# Mutating a minibinder against the E. coli fatty acid metabolism regulator

An arginine projecting from one helix marked this site on the fatty acid metabolism regulator protein of Escherichia coli. In the starting design, a 64-residue minibinder, two loop aspartates paired with that arginine, while the helices on either side lay against a largely nonpolar surface.

Target sequence: VIKAQSPAGFAEEYIIESIWNNRFPPGTILPAERELSELIGVTRTTLREVLQRLARDGWLTIQHGKPTKVNNFWETSGLNILETLARLDHESVPQLIDNLLSVRTNISTIFIRTAFRQHPDKAQEVLATANEVADHADAFAELDYNIFRGLAFASGNPIYGLILNGMKGLYTRIGRHYFANPEARSLALGFYHKLSALCSEGAHDQVYETVRRYGHESGEIWHRMQKNLPGDLAIQGR

Starting binder sequence: SPNLTERQYKIAFARRFFSRLLREFVGEKDPEDTDDDLRAAFDSLMALVISLLDADGYTDDDPQ

All structures, and every effect of a mutation on binding, were computed rather than measured. Each mutant was built on and compared with the parent sequence, the best design up to that point.

## 1. F13D

Binder Phe13, in the first helix, only grazed target Asp57 and Ile81. The calculation disfavored aspartate there, and the mutation was dropped. No reliable pose emerged, although repulsion from target Asp57 was a plausible cause.

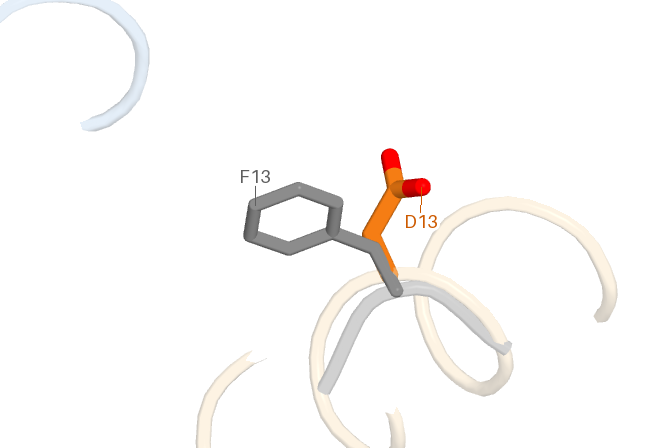
F13D with the old binder laid onto the new pose, the old side chain gray and the new one orange; target residues, otherwise blue, were too distant to draw. These views use one predicted model apiece and draw its polar contacts as dashes; the text counts only contacts that most of the models share.

## 2. A41T and S51Y

In the binder's second helix, Ala41 rested on target Asn106, while Ser51 touched target Leu96 and hydrogen-bonded to Asn99. The pair was disfavored and set aside. The mutant could not be placed confidently. Crowding or loss of the serine's hydrogen bond may have mattered, but neither mutation could be singled out.

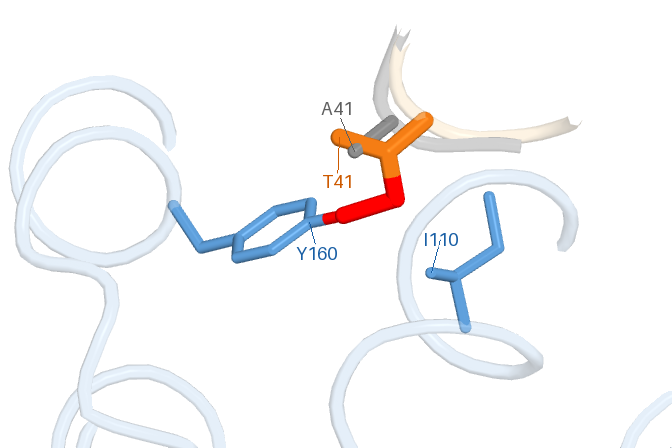
A41T near target Ile110 and Tyr160, with the old binder laid onto the new pose.

## 3. F25G

The ring of binder Phe25, late in the first helix, lay against target Thr114, Asn157 and Tyr160. Glycine was disfavored by the calculation, so the parent sequence stood. Without a dependable pose, the cause remained unclear, though glycine generally offers less packing surface and less helix stability.

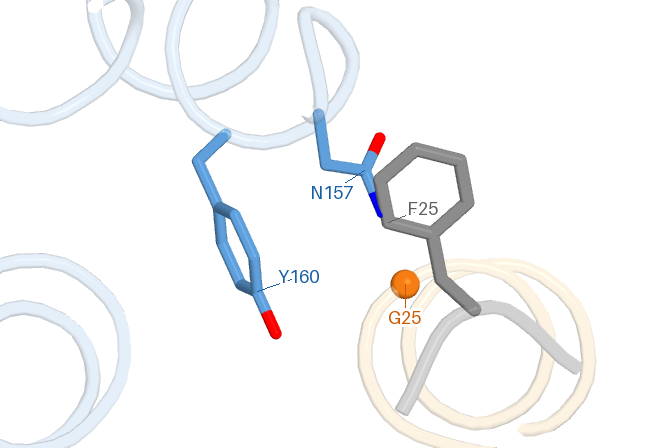
F25G near target Asn157 and Tyr160, with the old binder laid onto the new pose.

## 4. D33E

Asp33, in the binder's loop, formed a salt bridge with target Arg113. The calculation was indifferent to glutamate, and aspartate stayed. The new geometry was uncertain, but lengthening the side chain while keeping its charge apparently offered nothing.

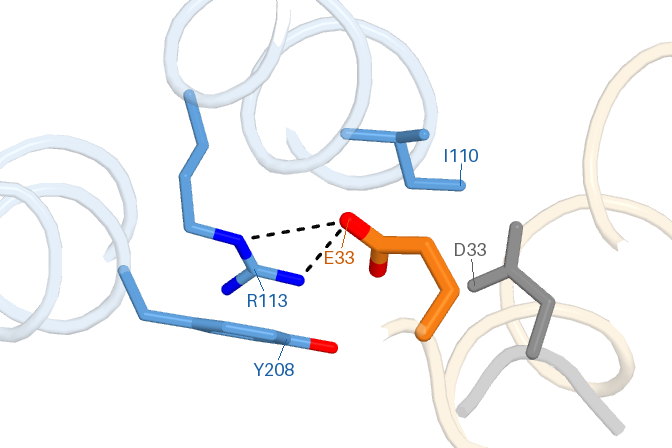
D33E with target Ile110, Arg113 and Tyr208.

## 5. D30K

Binder Asp30 was the other loop residue paired with target Arg113. Lysine was disfavored and was not kept. No trustworthy pose was obtained, but reversing the charge probably turned an attraction into a repulsion.

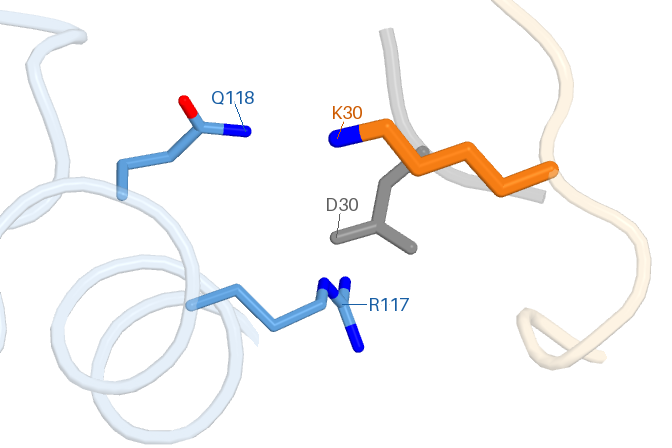
D30K near target Arg117 and Gln118, with the old binder laid onto the new pose.

## 6. E24F

Glu24, on the binder's first helix, made only glancing contact with target Trp20. The calculation disfavored phenylalanine, leaving the parent sequence in place. The complex was too uncertain for its contacts to explain why.

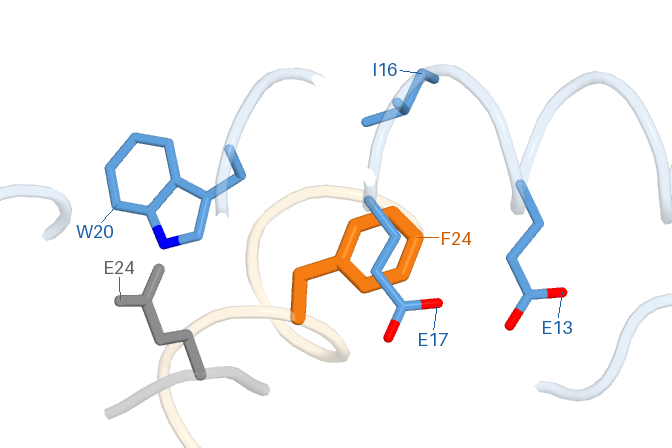
E24F with target Glu13, Ile16, Glu17 and Trp20.

## 7. A55Y

Binder Ala55 sat against target His90 near the end of the second helix. Tyrosine was neither favored nor disfavored, and alanine was retained. The ring could not be located reliably, though the result suggested room for extra bulk.

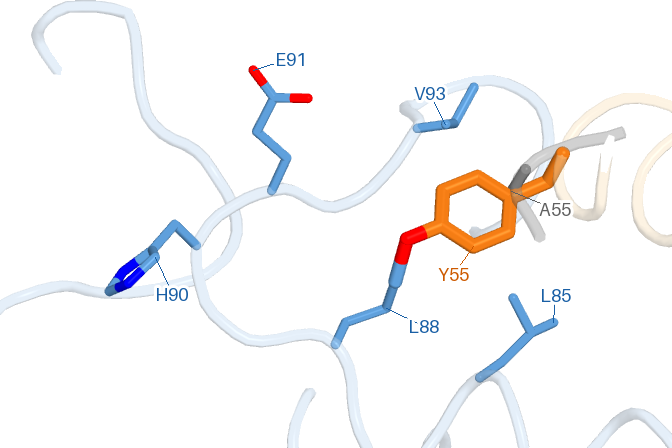
A55Y with target Leu85, Leu88, His90, Glu91 and Val93.

## 8. L21M and V26I

In the binder's first helix, Leu21 touched target Trp20, Ile159 and Tyr160, whereas Val26 had no steady partner. This mutant came out about level with the parent sequence and was not adopted. Met21 met target Trp20, Ile159 and Ile163, and Ile26 reached Tyr160, but binder Arg20 lost its salt bridge to target Glu13. Gains and losses may have cancelled.

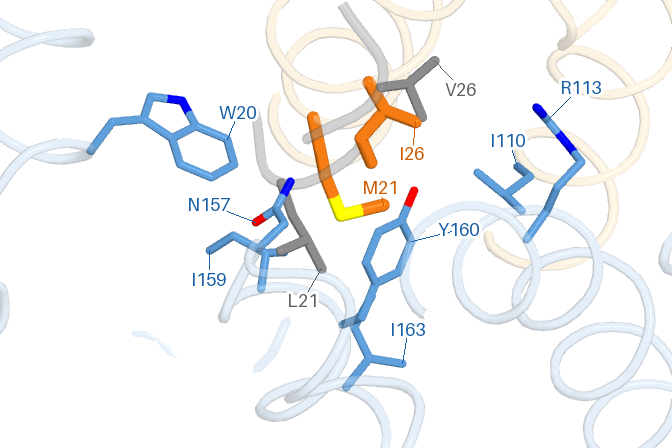
L21M and V26I with target residues including Trp20, Ile159, Tyr160 and Ile163.

## 9. Y9R and F25G

Binder Tyr9, early in the first helix, brushed target Asp57, and binder Phe25 covered target Thr114, Asn157 and Tyr160. The combination was favored by the calculation and became the parent sequence. Arg9 lay against target Arg56, while Gly25 scarcely reached Asn157. Binder Phe17 and Leu53 gained contacts with target Leu79 and Ile81, respectively, and binder Glu28 hydrogen-bonded to target Gln118.

Because F25G alone had been disfavored, Y9R likely supplied the benefit, by itself or in concert with glycine. Contact between two arginines did not readily explain it.

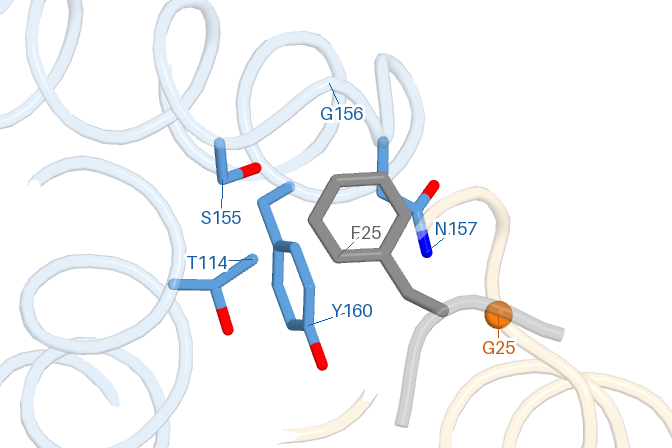
F25G with target Thr114, Ser155, Gly156, Asn157 and Tyr160.

## 10. F13H

Binder Phe13 now lay across target Asp57, Gly58, Trp59 and Gly78. The calculation favored histidine, which was carried forward. The binder shifted, with His13 keeping only target Asp57, binder Ala41 gaining target Ile107, and binder Glu28 losing its hydrogen bond. A smaller, polar ring may have suited the acidic neighbor in this particular pose.

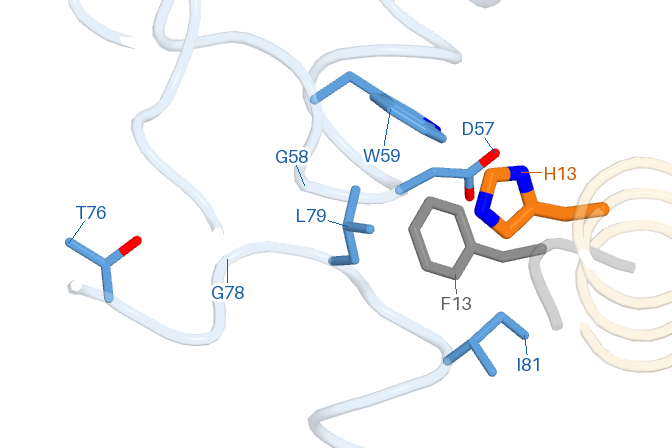
F13H with target residues including Asp57, Gly58, Trp59 and Gly78.

## 11. A41V

The methyl group of binder Ala41 fitted against target Asn106 and Ile107. Valine was disfavored and discarded. It touched the same residues, but binder Leu45, one turn along, lost target Ile107. A branched side chain may have hindered close packing or weakened the helix, consistent with the earlier mutant containing threonine here.

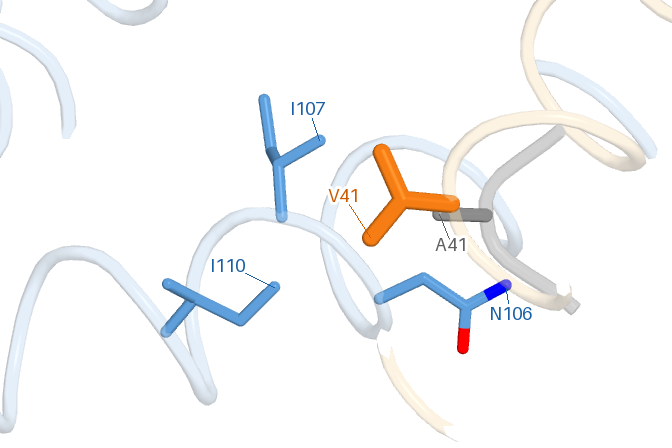
A41V with target Asn106, Ile107 and Ile110.

## 12. H13F and A47G

Binder His13 contacted target Asp57, and the backbone of binder Ala47 hydrogen-bonded to target Asn99. The calculation strongly disfavored this mutant, and neither mutation was kept. No credible pose remained. Glycine might have loosened the second helix, but its effect could not be separated from that of restoring phenylalanine.

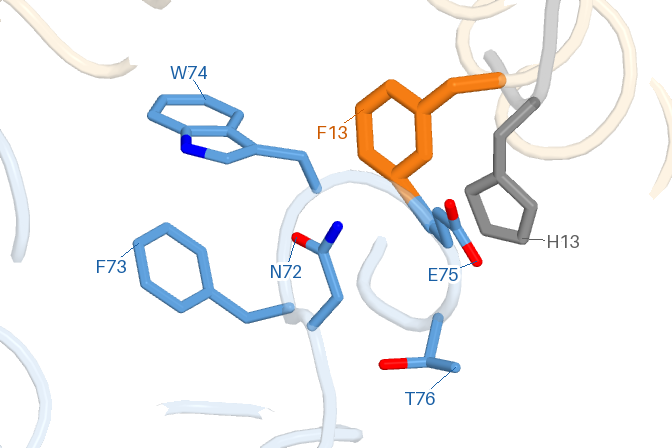
H13F near target Asn72 through Thr76, with the old binder laid onto the new pose.

## 13. D33V

Binder Asp33 still held its salt bridge to target Arg113. Valine was strongly favored and entered the parent sequence. Val33 settled on target Ile110, and binder Asp30 gained a hydrogen bond to target Thr114. Binder Phe17 and Leu21 also picked up target Phe73 and Ile163, respectively.

Covering an isoleucine with a nonpolar group was probably worth more than the salt bridge, especially as binder Asp37 also paired with target Arg113. That reading fitted the lack of any gain from glutamate.

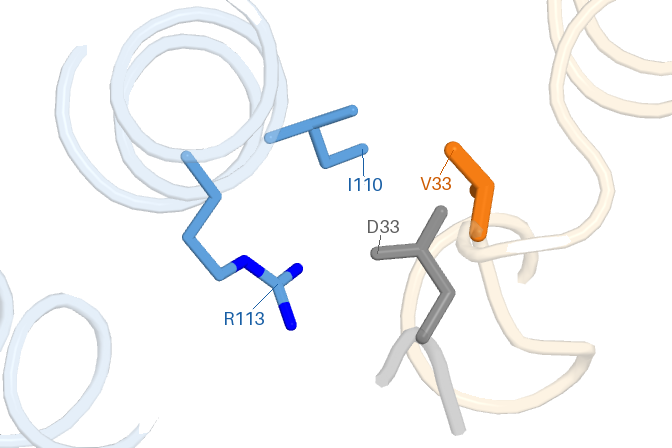
D33V with target Ile110 and Arg113.

## 14. D37Y

Asp37, early in the binder's second helix, touched target Ile110 as well as pairing with Arg113. The calculation disfavored tyrosine, so aspartate stayed. In a shifted pose, Tyr37 reached target Tyr208 and Arg212, while the first helix lost contacts with target Asn157, Tyr160 and Ile163. The large ring seemed to have displaced the binder.

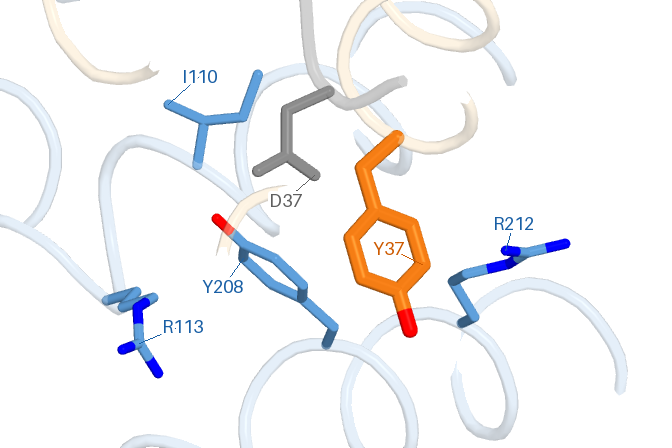
D37Y with target Ile110, Arg113, Tyr208 and Arg212.

## 15. H13F

By this stage, binder His13 merely skimmed target Gly78. Restoring phenylalanine made no appreciable difference, and histidine was retained. The pose moved, placing Phe13 against target Gly58, Thr76 and Ser77. Histidine's earlier advantage therefore appeared to depend on context. The result also cast suspicion on A47G in mutant 12, although that parent sequence had been different.

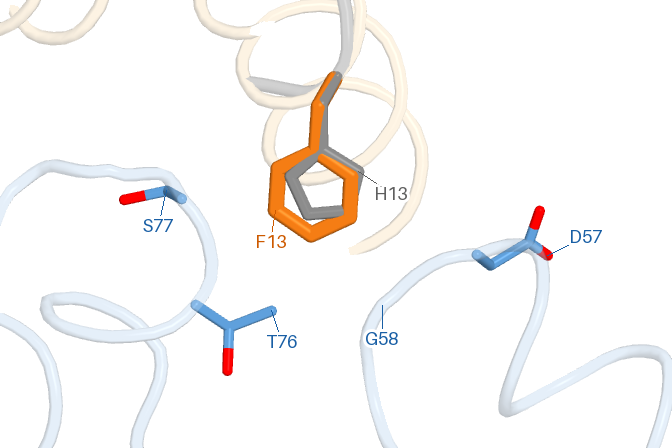
H13F near target Asp57, Gly58, Thr76 and Ser77, with the old binder laid onto the new pose.

## 16. L21M

Binder Leu21 nestled against target Ile159 and Ile163. The calculation showed no clear preference, so leucine remained. Met21 kept both partners and added target Trp20 as the binder shifted. As in mutant 8, the patch seemed to accept either nonpolar side chain.

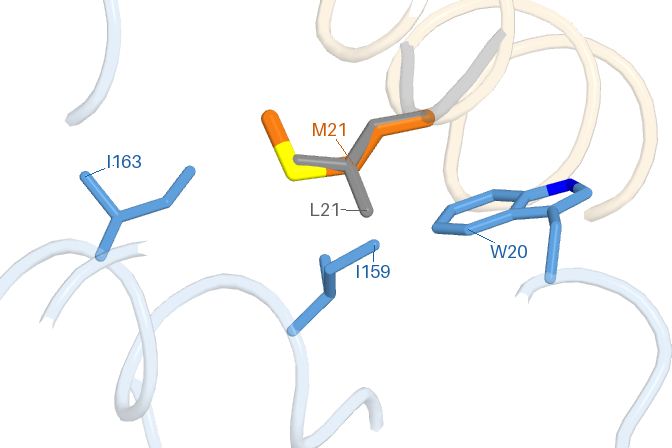
L21M near target Trp20, Ile159 and Ile163, with the old binder laid onto the new pose.

## 17. D37S

Binder Asp37 lay on target Ile110 and formed a salt bridge with Arg113. Serine proved roughly neutral and was not adopted. Ser37 kept the isoleucine contact in an altered pose, and binder Glu32 took over the pairing with target Arg113. This compensation, together with serine's small size, may have explained why it was tolerated where tyrosine was not.

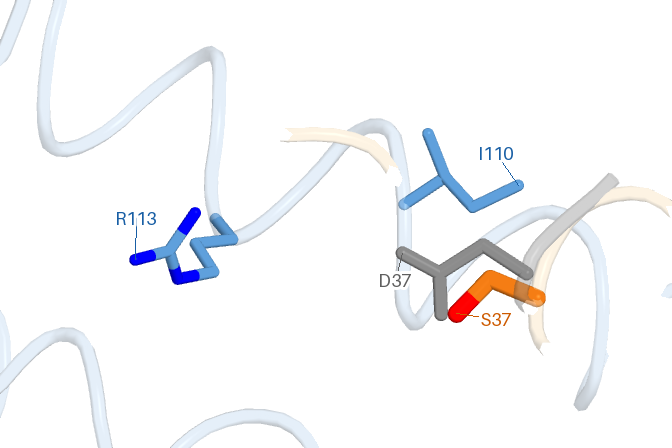
D37S with target Ile110 and Arg113.

## 18. L45W and A47N

Midway along the binder's second helix, Leu45 touched target Val103, and Ala47 made a backbone hydrogen bond to target Asn99. The pair was disfavored by the calculation, and the parent sequence stood. Asn47 preserved the backbone bond, while Trp45 left target Val103 for Gly78, Leu79 and Leu82. Either tryptophan's bulk or asparagine's weaker helix preference could have been responsible.

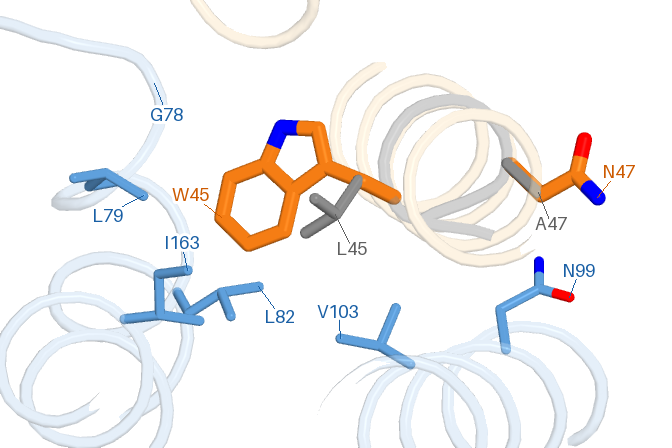
L45W and A47N near target residues including Leu79, Leu82, Asn99 and Val103, with the old binder laid onto the new pose.

## What the target wanted from a binder

The best design overall was mutant 13, which carried Y9R, F13H, F25G and D33V. It was strongly favored over the start, and its interface was predicted with confidence.

Final binder sequence: SPNLTERQRKIAHARRFFSRLLREGVGEKDPEVTDDDLRAAFDSLMALVISLLDADGYTDDDPQ

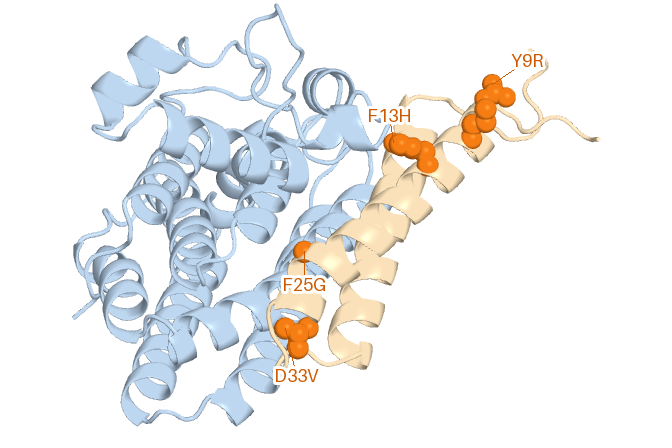
The whole final complex, with the target pale blue, the binder pale orange and side chains that differed from the start as orange spheres.

The predictions favored nonpolar contacts along both binder helices. On the first, Phe17 met target Phe73 and Ser77, Val26 met target Tyr160, and either leucine or methionine at position 21 covered target Ile159 and Ile163. On the second, Leu45, Leu48 and Leu52 lined a surface formed by target Thr84, Leu96, Leu100 and Val103. Small residues supplied hydrogen bonds alongside them: binder Ser44 and the Ala40 backbone to target Asn106, and binder Ser51 and the Ala47 backbone to target Asn99.

The largest predicted gain came from a compact nonpolar side chain at binder position 33, facing target Ile110. Acidic binder residues Asp30, Asp37 and Asp56 paired with target Arg117, Arg113 and Arg87, respectively, although serine also served at position 37. Glycine at binder position 25 was favored only alongside Arg9, and position 13 ultimately accepted histidine or phenylalanine.

On the binder, the predictions argued against aspartate at 13, phenylalanine at 24, lysine at 30, tyrosine at 37 and branching at 41. Replacing its Leu45, Ala47 or Ser51 was disfavored only in paired mutations, so the case for keeping each of them was less certain.